# Mutations in a nanobody designed against a TonB family protein

The target was an energy transducer TonB family protein from Pseudomonadota.

Target sequence: DASQAAVASNAAPQANTLSSRTAAPFNSDASRHNSAKVTWESLVKGHLNRYKKYPTDARRRARTGQAIVTFTVNASGRVQGNQLHTSSGTISLDREALAVLERAQPLPKPPAEILSDGRYSVTMPINFDLNELRQP

Starting nanobody (VHH), numbered sequentially along the chain: QVQLQESGGGLVQPGGSLRLSCAASGSFEDINSAGWYRQDPGKGRELVALIFSLDSTNYAGSVKGRFTISRDNAKNTVYLEMSSLKPEDTAVYYCNAIISLRSGYSENFWGQGTQVTVSS

The predicted pose of the binder on its target:
């Protein structure tokens, strides 16, 4: 949804963090490319949250944390490689962070402008927090 | 071949500041994400700070408000600004980066480490 091209000479757009993404003027090609990455990443995070399962042992022991994963996605949203970048400190949470990538395929399709040779790699946190333990 | 080189470590008094730099060199498309880890002798590496796509950041609780991670994509360099340093910040600091290759795949790279010593 980058409707305009403009030089963002006054820095990163004043991060209109509240009213935000739609108000920024078009920056540079690099900035448009970066905005596409952020938008796609947000879609993926939401998508993965719908498929994520809290492991039974972690739920019982109230284990929470953040596993950081790196994965590669092709133009169709298929995962072509994944690995754990940083452990959450709990093995079952780490396993689920990787498993959800497989289970949730296809992921939202990456926009063509961010692909290299038909692929895009991303590093992303997968969170497991107390609010998930209290869901009905 | 991609390489990461840290610099900026050294000896500093408590309350002092240091800036660590990590320069990526070689043939690659982009730095996907990067971070700093630290290691005490005989222990595993512990996360200090991460910077993700488009400068989203994450910090260890012990360094929030004192350390700032940033990057300069034109120089392919990642920085850790460390302020209000404490003796417990003494460690070898390692740069880590996930580098996107021309194939569209990424690989994980580590630097060789730089010593930070905070002593009175």
């Amino acid at each position: 949804d980058a409707s305009q091209a403009a030089v963002a000479s006054n820095a990163a757009p004043q991060a209109n963090t509240l009213s935000s993404r739609t108000a920024a003027p078009f920056n540079s090609d690099a900035s448009r490319h970066n905005s596409a990455k952020v938008t796609w990443e947000s879609l993926v995070k939401g998508h993965l949250n719908r498929y994520k399962k809290y492991p039974t042992d972690a739920r019982r022991r109230a284990r929470t944390g953040q596993a950081i994963v790196t994965f590669t996605v092709n133009a169709s949203g298929r995962v072509q490689g994944n690995q754990l970048h940083t452990s959450s400190g709990t093995i079952s949470l780490d396993r689920e962070a990787l498993a959800v990538l497989e289970r949730a395929q296809p992921l939202p399709k990456p926009p063509a402008e961010i692909l290299s040779d038909g692929r895009y790699s991303v590093t992303m946190p997968i969170n497991f927090d107390l609010n998930e333990l209290r869901q009905p | 071949q991609v390489q990461l080189q840290e610099s900026g470590g050294g000896l500093v008094q408590p309350g002092g500041s240091l800036r660590l730099s990590c320069a990526a060199s070689g043939s690659f498309e982009d730095i996907n994400s990067a971070g700093w880890y630290r290691q005490d002798p005989g222990k595993g590496r512990e996360l200090v700070a991460l910077i993700f796509s488009l400068d989203s950041t994450n910090y260890a609780g012990s360094v929030k408000g004192r350390f700032t991670i940033s990057r300069d994509n034109a120089k392919n360099t990642v920085y850790l600004e460390m302020s209000s340093l404490k003796p417990e910040d003494t460690a070898v600091y390692y740069c880590n980066a996930i580098i996107s290759l021309r194939s569209g795949y990424s690989e994980n790279f580590w630097g060789q480490g730089t010593q930070v010593t905070v002593s009175s």

All structures were computed, and each mutation's effect was inferred from the predicted interface rather than measured.

## 1. A34M

A34M, in CDR1, was predicted to be helpful, and the mutant became the working design. Neither alanine nor methionine made steady contact with the target, so the contacts did not explain the gain. The larger side chain may have acted indirectly, through packing within the nanobody.

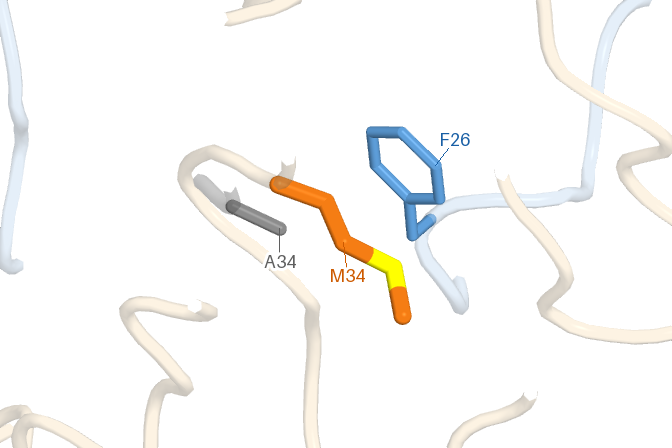
A34M near target Phe26, with the old side chain in gray, the new one in orange and target residues in blue, as in all close-ups. Each close-up shows one of several predicted models, with close polar atoms joined by dashes; only those that persist from model to model count as bonds in the text.

## 2. N58H

With N58H, in CDR2, the modelled interface improved greatly, and the mutation was retained. Histidine kept asparagine's hydrogen bond to target Gln66 and added packing against target Ile68, suggesting that a polar ring suited these neighboring polar and hydrophobic strand residues. The pose also shifted: binder Asp30 engaged target His33 and the binder Ile31 backbone bonded to target Lys37, while binder Tyr37, Asn96 and Ser106 lost hydrogen bonds to the target's strands.

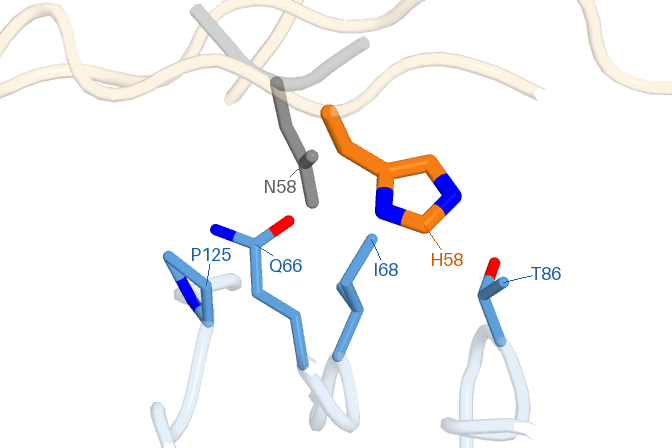
N58H with target Gln66, Ile68, Thr86 and Pro125.

## 3. N32Y/Y105T

The double mutant N32Y/Y105T deteriorated sharply in the model and was discarded. In the working design, CDR1 Asn32 had packed against target Val122, and CDR3 Tyr105 against target Thr72 and Arg119. The mutant could not be placed reliably on the target. Crowding at position 32 and loss of the ring at 105 were both plausible causes.

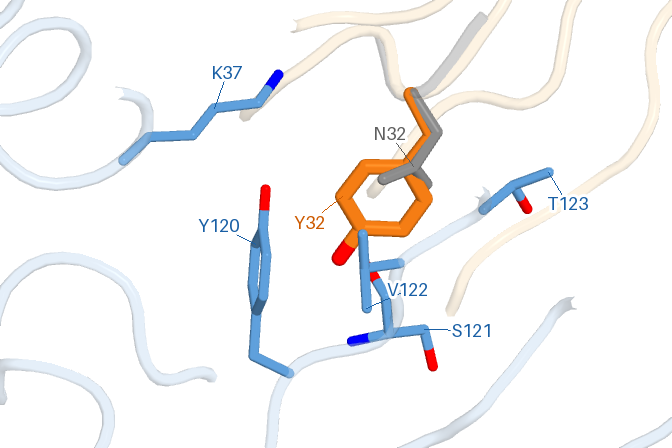
N32Y, overlaid on the earlier design's pose, with target Lys37 and Tyr120 to Thr123.

## 4. E29L/H58D

E29L/H58D was predicted to be very harmful and was not kept. In CDR1, Leu29 packed against target His33 and Tyr120, whereas glutamate had only grazed target His33 and Ser116. In CDR2, Asp58 still lay against target Gln66 and Ile68 but lacked histidine's hydrogen bond to the former, and the binder Thr57 backbone lost its bond to the same glutamine as the pose moved. Poorer pairing with Gln66 may have outweighed the new contacts, although neither mutation was tested alone.

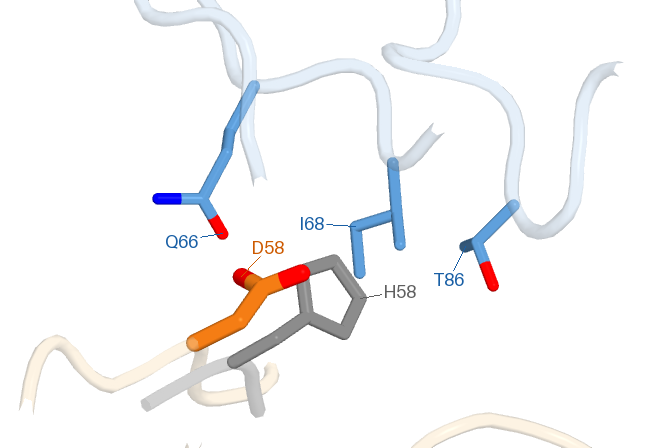
H58D with target Gln66, Ile68 and Thr86.

## 5. S53G/Y105A

Combining S53G with Y105A caused a large deterioration of the modelled interface, so the working design stood. CDR2 Ser53 had hydrogen-bonded to Lys37 and Glu41 on the target helix, and CDR3 Tyr105 had rested on target Thr72 and Arg119. No dependable binding arrangement emerged for the mutant. Removing both the hydroxyl and the ring probably deprived separate loops of support, but their shares could not be distinguished.

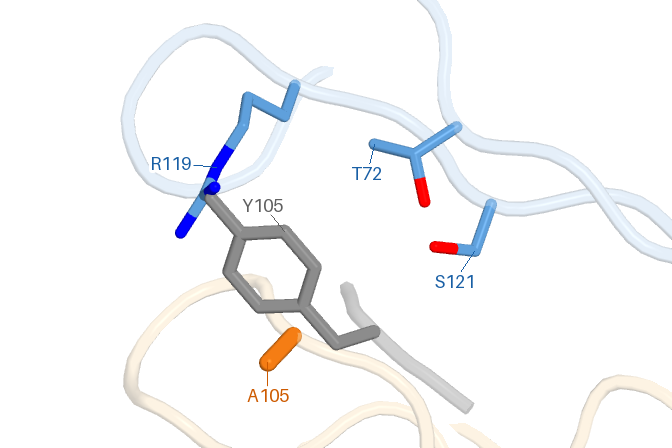
Y105A with target Thr72, Arg119 and Ser121.

## 6. S100N

The modelled interface improved with S100N, in CDR3, which was carried forward. Like serine, asparagine hydrogen-bonded to the backbone of target Ser121, but in a shifted pose it also packed against that residue. The longer polar side chain appeared to fill more space along this strand while still satisfying its backbone.

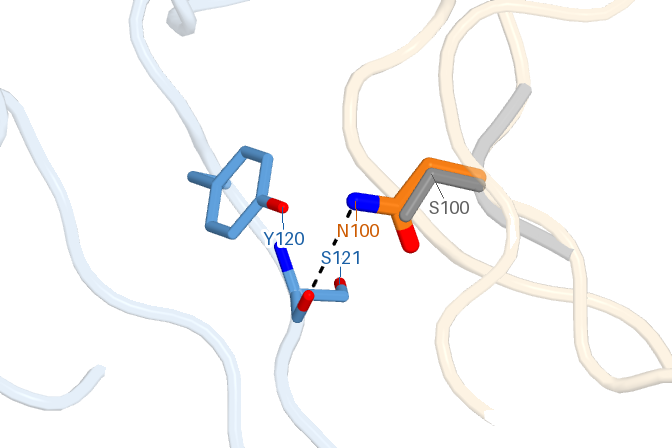
S100N with target Tyr120 and Ser121.

## 7. L54D

L54D, in CDR2, was predicted to be harmful and was set aside. Leucine had packed against Val38, Glu41, Ser42 and Lys45 on the target helix, whereas aspartate offered only a salt bridge to target Lys45. In the altered pose, binder Ser53 exchanged its hydrogen bond with target Lys37 for one with Glu41, and binder Asp30 left target His33. The charge pair evidently did not make up for the lost hydrophobic coverage.

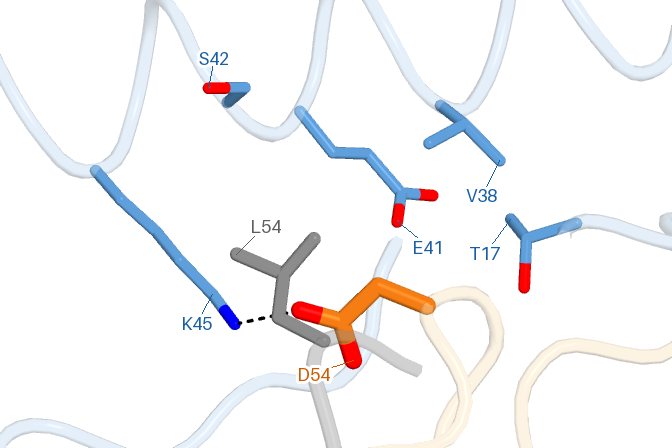
L54D with target Val38, Glu41, Ser42 and Lys45.

## 8. T57L

A large deterioration of the modelled interface followed T57L, in CDR2, and threonine was kept. The Thr57 backbone had hydrogen-bonded to target Gln66, while Leu57 made no lasting contact. The nanobody shifted, gaining contacts with target His85 and Ser121 but losing those from binder Asp30 to target His33 and from binder Ile31 to target Lys37. Because leucine has the same backbone groups, the effect was probably indirect, perhaps through the shape of CDR2.

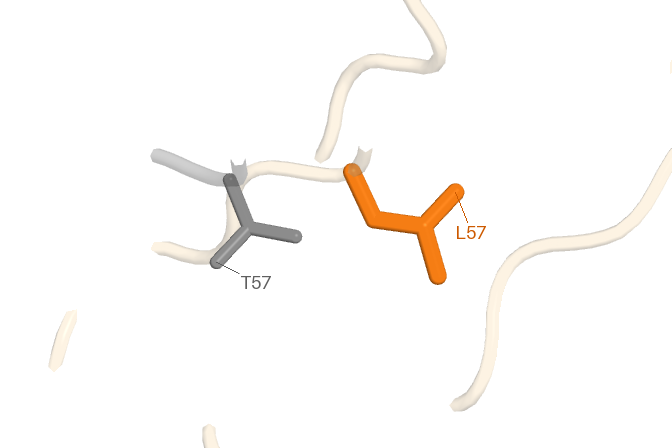
T57L, with no target residue close enough to be drawn.

## 9. I31L/S106N

I31L/S106N was predicted to be strongly harmful and was dropped. CDR1 position 31 kept its backbone hydrogen bond to target Lys37. In CDR3, Ser106 had only brushed target Thr70 and Ser121, whereas asparagine packed against Ser121 and hydrogen-bonded to target Thr123. As the pose shifted, binder Asn100 moved its packing from target Ser121 to Tyr120. These contacts did not account for so large a decline.

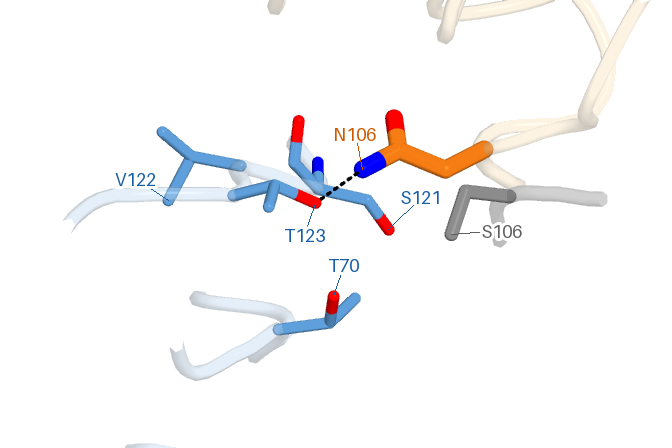
S106N with target Thr70, Ser121, Val122 and Thr123.

## 10. E29S

E29S, in CDR1, was predicted to be harmless but brought no gain, so the working design retained glutamate. Although the pose moved, both side chains made only glancing contact with target His33 and Ser116. Neither length nor negative charge seemed important at this peripheral position.

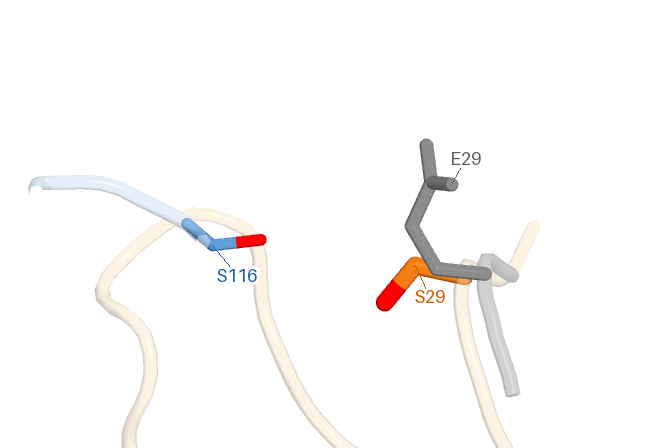
E29S near target Ser116, with the earlier binder overlaid on the new pose.

## 11. L50T

The modelled interface deteriorated with L50T, in CDR2, and the mutation was not adopted. Leucine had lightly touched target Ile68 and His85, but threonine had no persistent partner. In the shifted pose, binder His58 and Ile98 gained packing against target Gln66 and His85, respectively, while binder Leu54 lost target Lys45. Even with little direct contact, leucine's nonpolar bulk may have helped seat the nanobody.

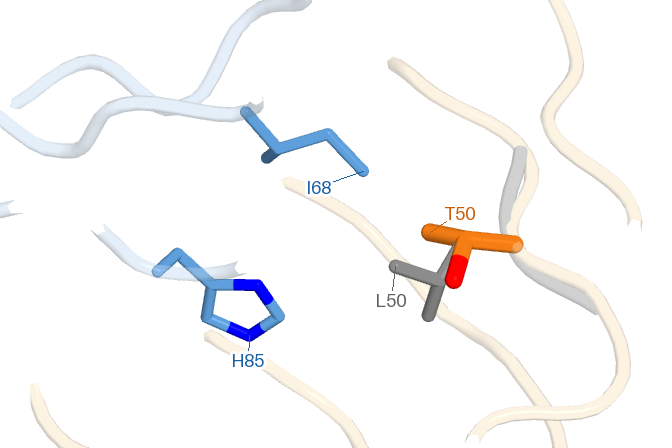
L50T with target Ile68 and His85.

## 12. L54R

Introducing L54R into CDR2 was predicted to be highly harmful, and leucine stayed. Arginine replaced the packing against target Val38, Glu41, Ser42 and Lys45 with no stable contact, not even a salt bridge to Glu41. Binder Asp30 and Ser53 lost their hold on target His33 and Lys37, respectively, while binder Asn32 and Tyr37 gained strand contacts. Together with L54D, this suggested that the helix patch preferred a hydrophobic side chain to either charge.

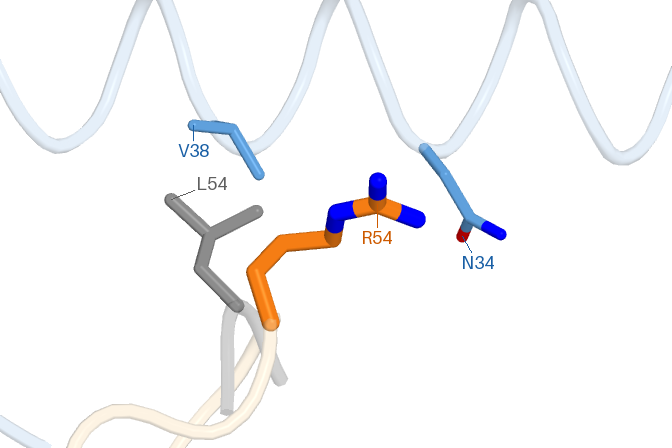
L54R near target Asn34 and Val38, with the earlier binder overlaid on the new pose.

## 13. S53T/I98F

S53T/I98F was predicted to be helpful and became the working design. CDR2 Ser53 had hydrogen-bonded to target Lys37; threonine bonded to target Glu41 instead and packed against Lys37, Val38 and Glu41. In CDR3, Ile98 had contacted target Thr123, whereas phenylalanine spread across target Thr70, Ser121 and Val122. The pose shifted, giving binder Asn32 hydrogen bonds to target Glu41 and Tyr120 while it, Thr57 and Ser103 gave up bonds to the target's strands. The added methyl and the aromatic ring both plausibly improved packing, but neither could be credited alone.

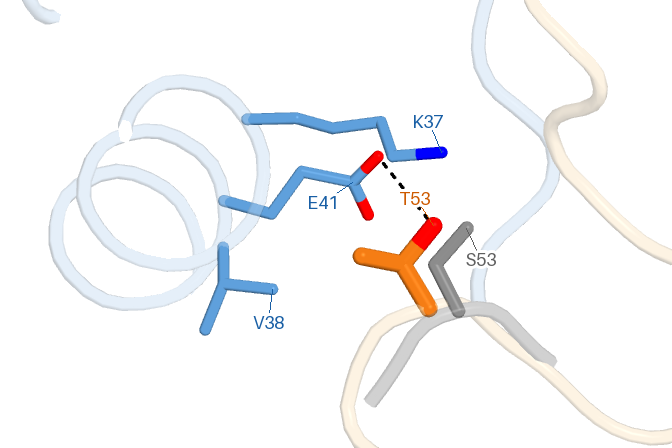
S53T with target Lys37, Val38 and Glu41.

## 14. D30E/L50R

With D30E/L50R the modelled interface deteriorated markedly, and the mutant was rejected. CDR1 Asp30 had packed against target His33, Lys37 and Tyr120, forming a salt bridge with the lysine and hydrogen bonds with the other two. Glutamate preserved only the salt bridge. In CDR2, Arg50 skimmed target Ile68 and His85 as leucine had, along with target Thr123. The pose moved, and the binder Ile31 backbone lost its bond to target Lys37. Glutamate may have been too long for its site, though the arginine could also have contributed.

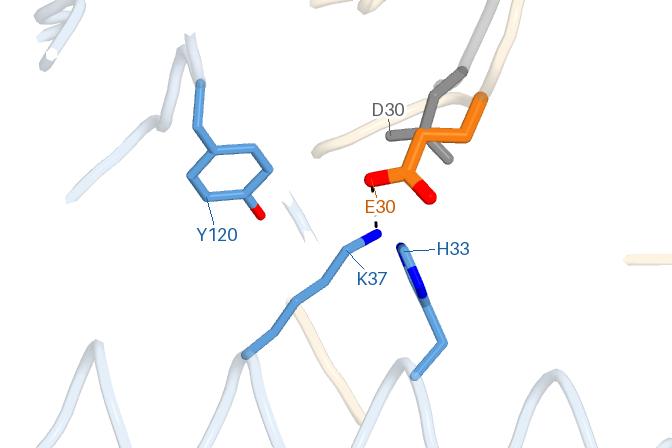
D30E with target His33, Lys37 and Tyr120, the earlier binder being overlaid on the new pose.

## 15. D30K/G104A

D30K/G104A was predicted to be severely harmful, leaving the working design unchanged. Binder Asp30 had engaged target His33, Lys37 and Tyr120, and the CDR3 Gly104 backbone had hydrogen-bonded to target Arg119. The mutant's placement was too uncertain to assign contacts. Lysine at position 30 would be expected to repel target Lys37, and alanine might have restricted the CDR3 backbone, but the two effects were not separated.

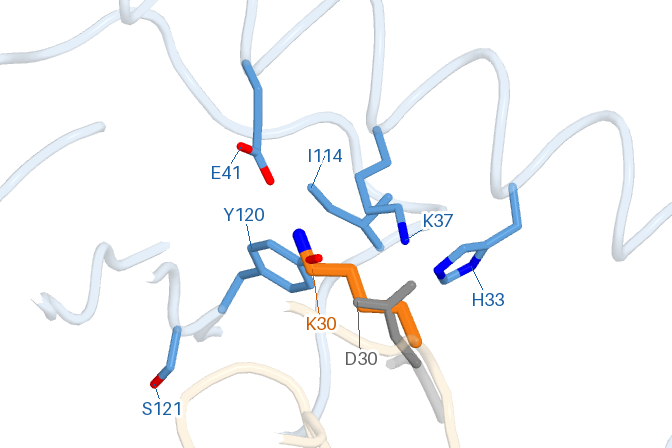
D30K, overlaid on the earlier design's pose, with target residues including His33, Lys37, Glu41 and Tyr120.

## 16. D30G

The single CDR1 mutation D30G led to a steep deterioration of the modelled interface and was discarded. Glycine kept none of aspartate's interactions with target His33, Lys37 and Tyr120. As the pose changed, binder Asn32 traded hydrogen bonds with target Glu41 and the Thr123 backbone for one with the Ser121 backbone. This mutant isolated position 30 and supported the inference that its short acidic side chain anchored CDR1.

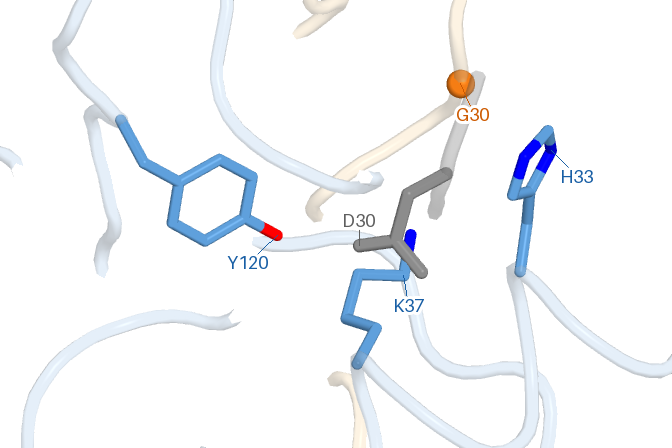
D30G with target His33, Lys37 and Tyr120.

## 17. T53Y

T53Y, in CDR2, was predicted to be very harmful, and threonine was retained. Tyrosine still packed against target Lys37, Val38 and Glu41 but lost the hydrogen bond to Glu41. In the shifted pose, binder Phe52 and Leu54 came away from target Met124 and Lys45, respectively, and binder Asn32 lost its bond to target Tyr120. The ring was probably too large to hold its hydroxyl in place without displacing its neighbors.

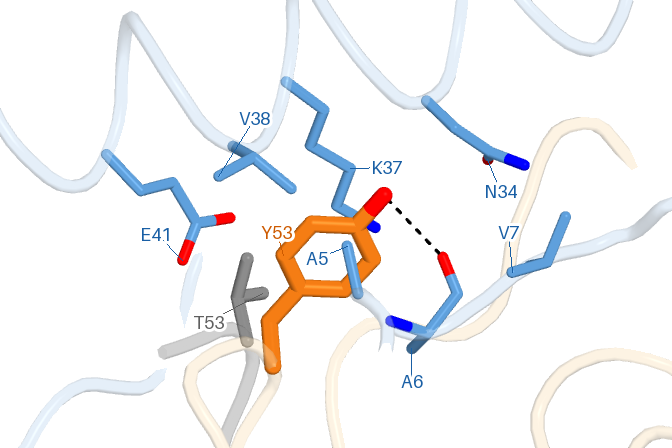
T53Y with target residues including Asn34, Lys37, Val38 and Glu41.

## The final design and what the predictions favored

The best design carried A34M/S53T/N58H/I98F/S100N. Its interface was modelled with confidence and was greatly improved over that of the starting nanobody.

Final sequence: QVQLQESGGGLVQPGGSLRLSCAASGSFEDINSMGWYRQDPGKGRELVALIFTLDSTHYAGSVKGRFTISRDNAKNTVYLEMSSLKPEDTAVYYCNAFINLRSGYSENFWGQGTQVTVSS

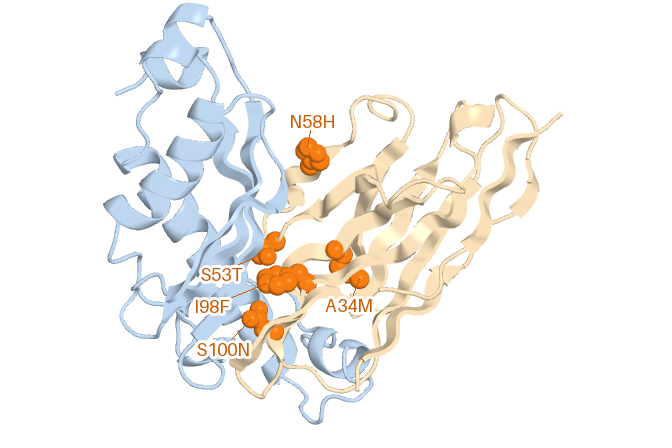
The final complex, with the target in pale blue, the binder in pale orange and the side chains that differ from the start as orange spheres.

The predictions favored a binder that held the target's helix and strands together. On the helix side, they favored a short acidic residue, Asp30, against target His33, Lys37 and Tyr120, with binder Asn32 linking target Glu41 to Tyr120 and the Thr123 backbone. Position 53 suited a small hydroxyl-bearing side chain near target Lys37 and Glu41, and position 54 a hydrophobic one across target Val38 to Lys45.

On the strands, the favored design used rings for packing: binder His58 at target Gln66 and Ile68, Phe52 over target Ile68 and Thr123 to Pro125, and Phe98 over target Thr70, Ser121 and Val122. Binder Asn100 supplied a polar side chain for the target Ser121 backbone. The gain from Phe98 was seen only alongside Thr53, and Phe52 was never varied. Met34, Leu50 and Thr57 were also preferred despite little or no direct contact in the final design, whereas position 29 tolerated serine.

The predictions argued against removing the Asp30 side chain, placing a charge at 54 or putting a bulky ring at 53. Lengthening Asp30, reversing its charge and shrinking Tyr105 also fared poorly, though only in double mutants. New salt bridges or hydrogen bonds did not ensure a better modelled interface, especially when existing packing against the helix was lost.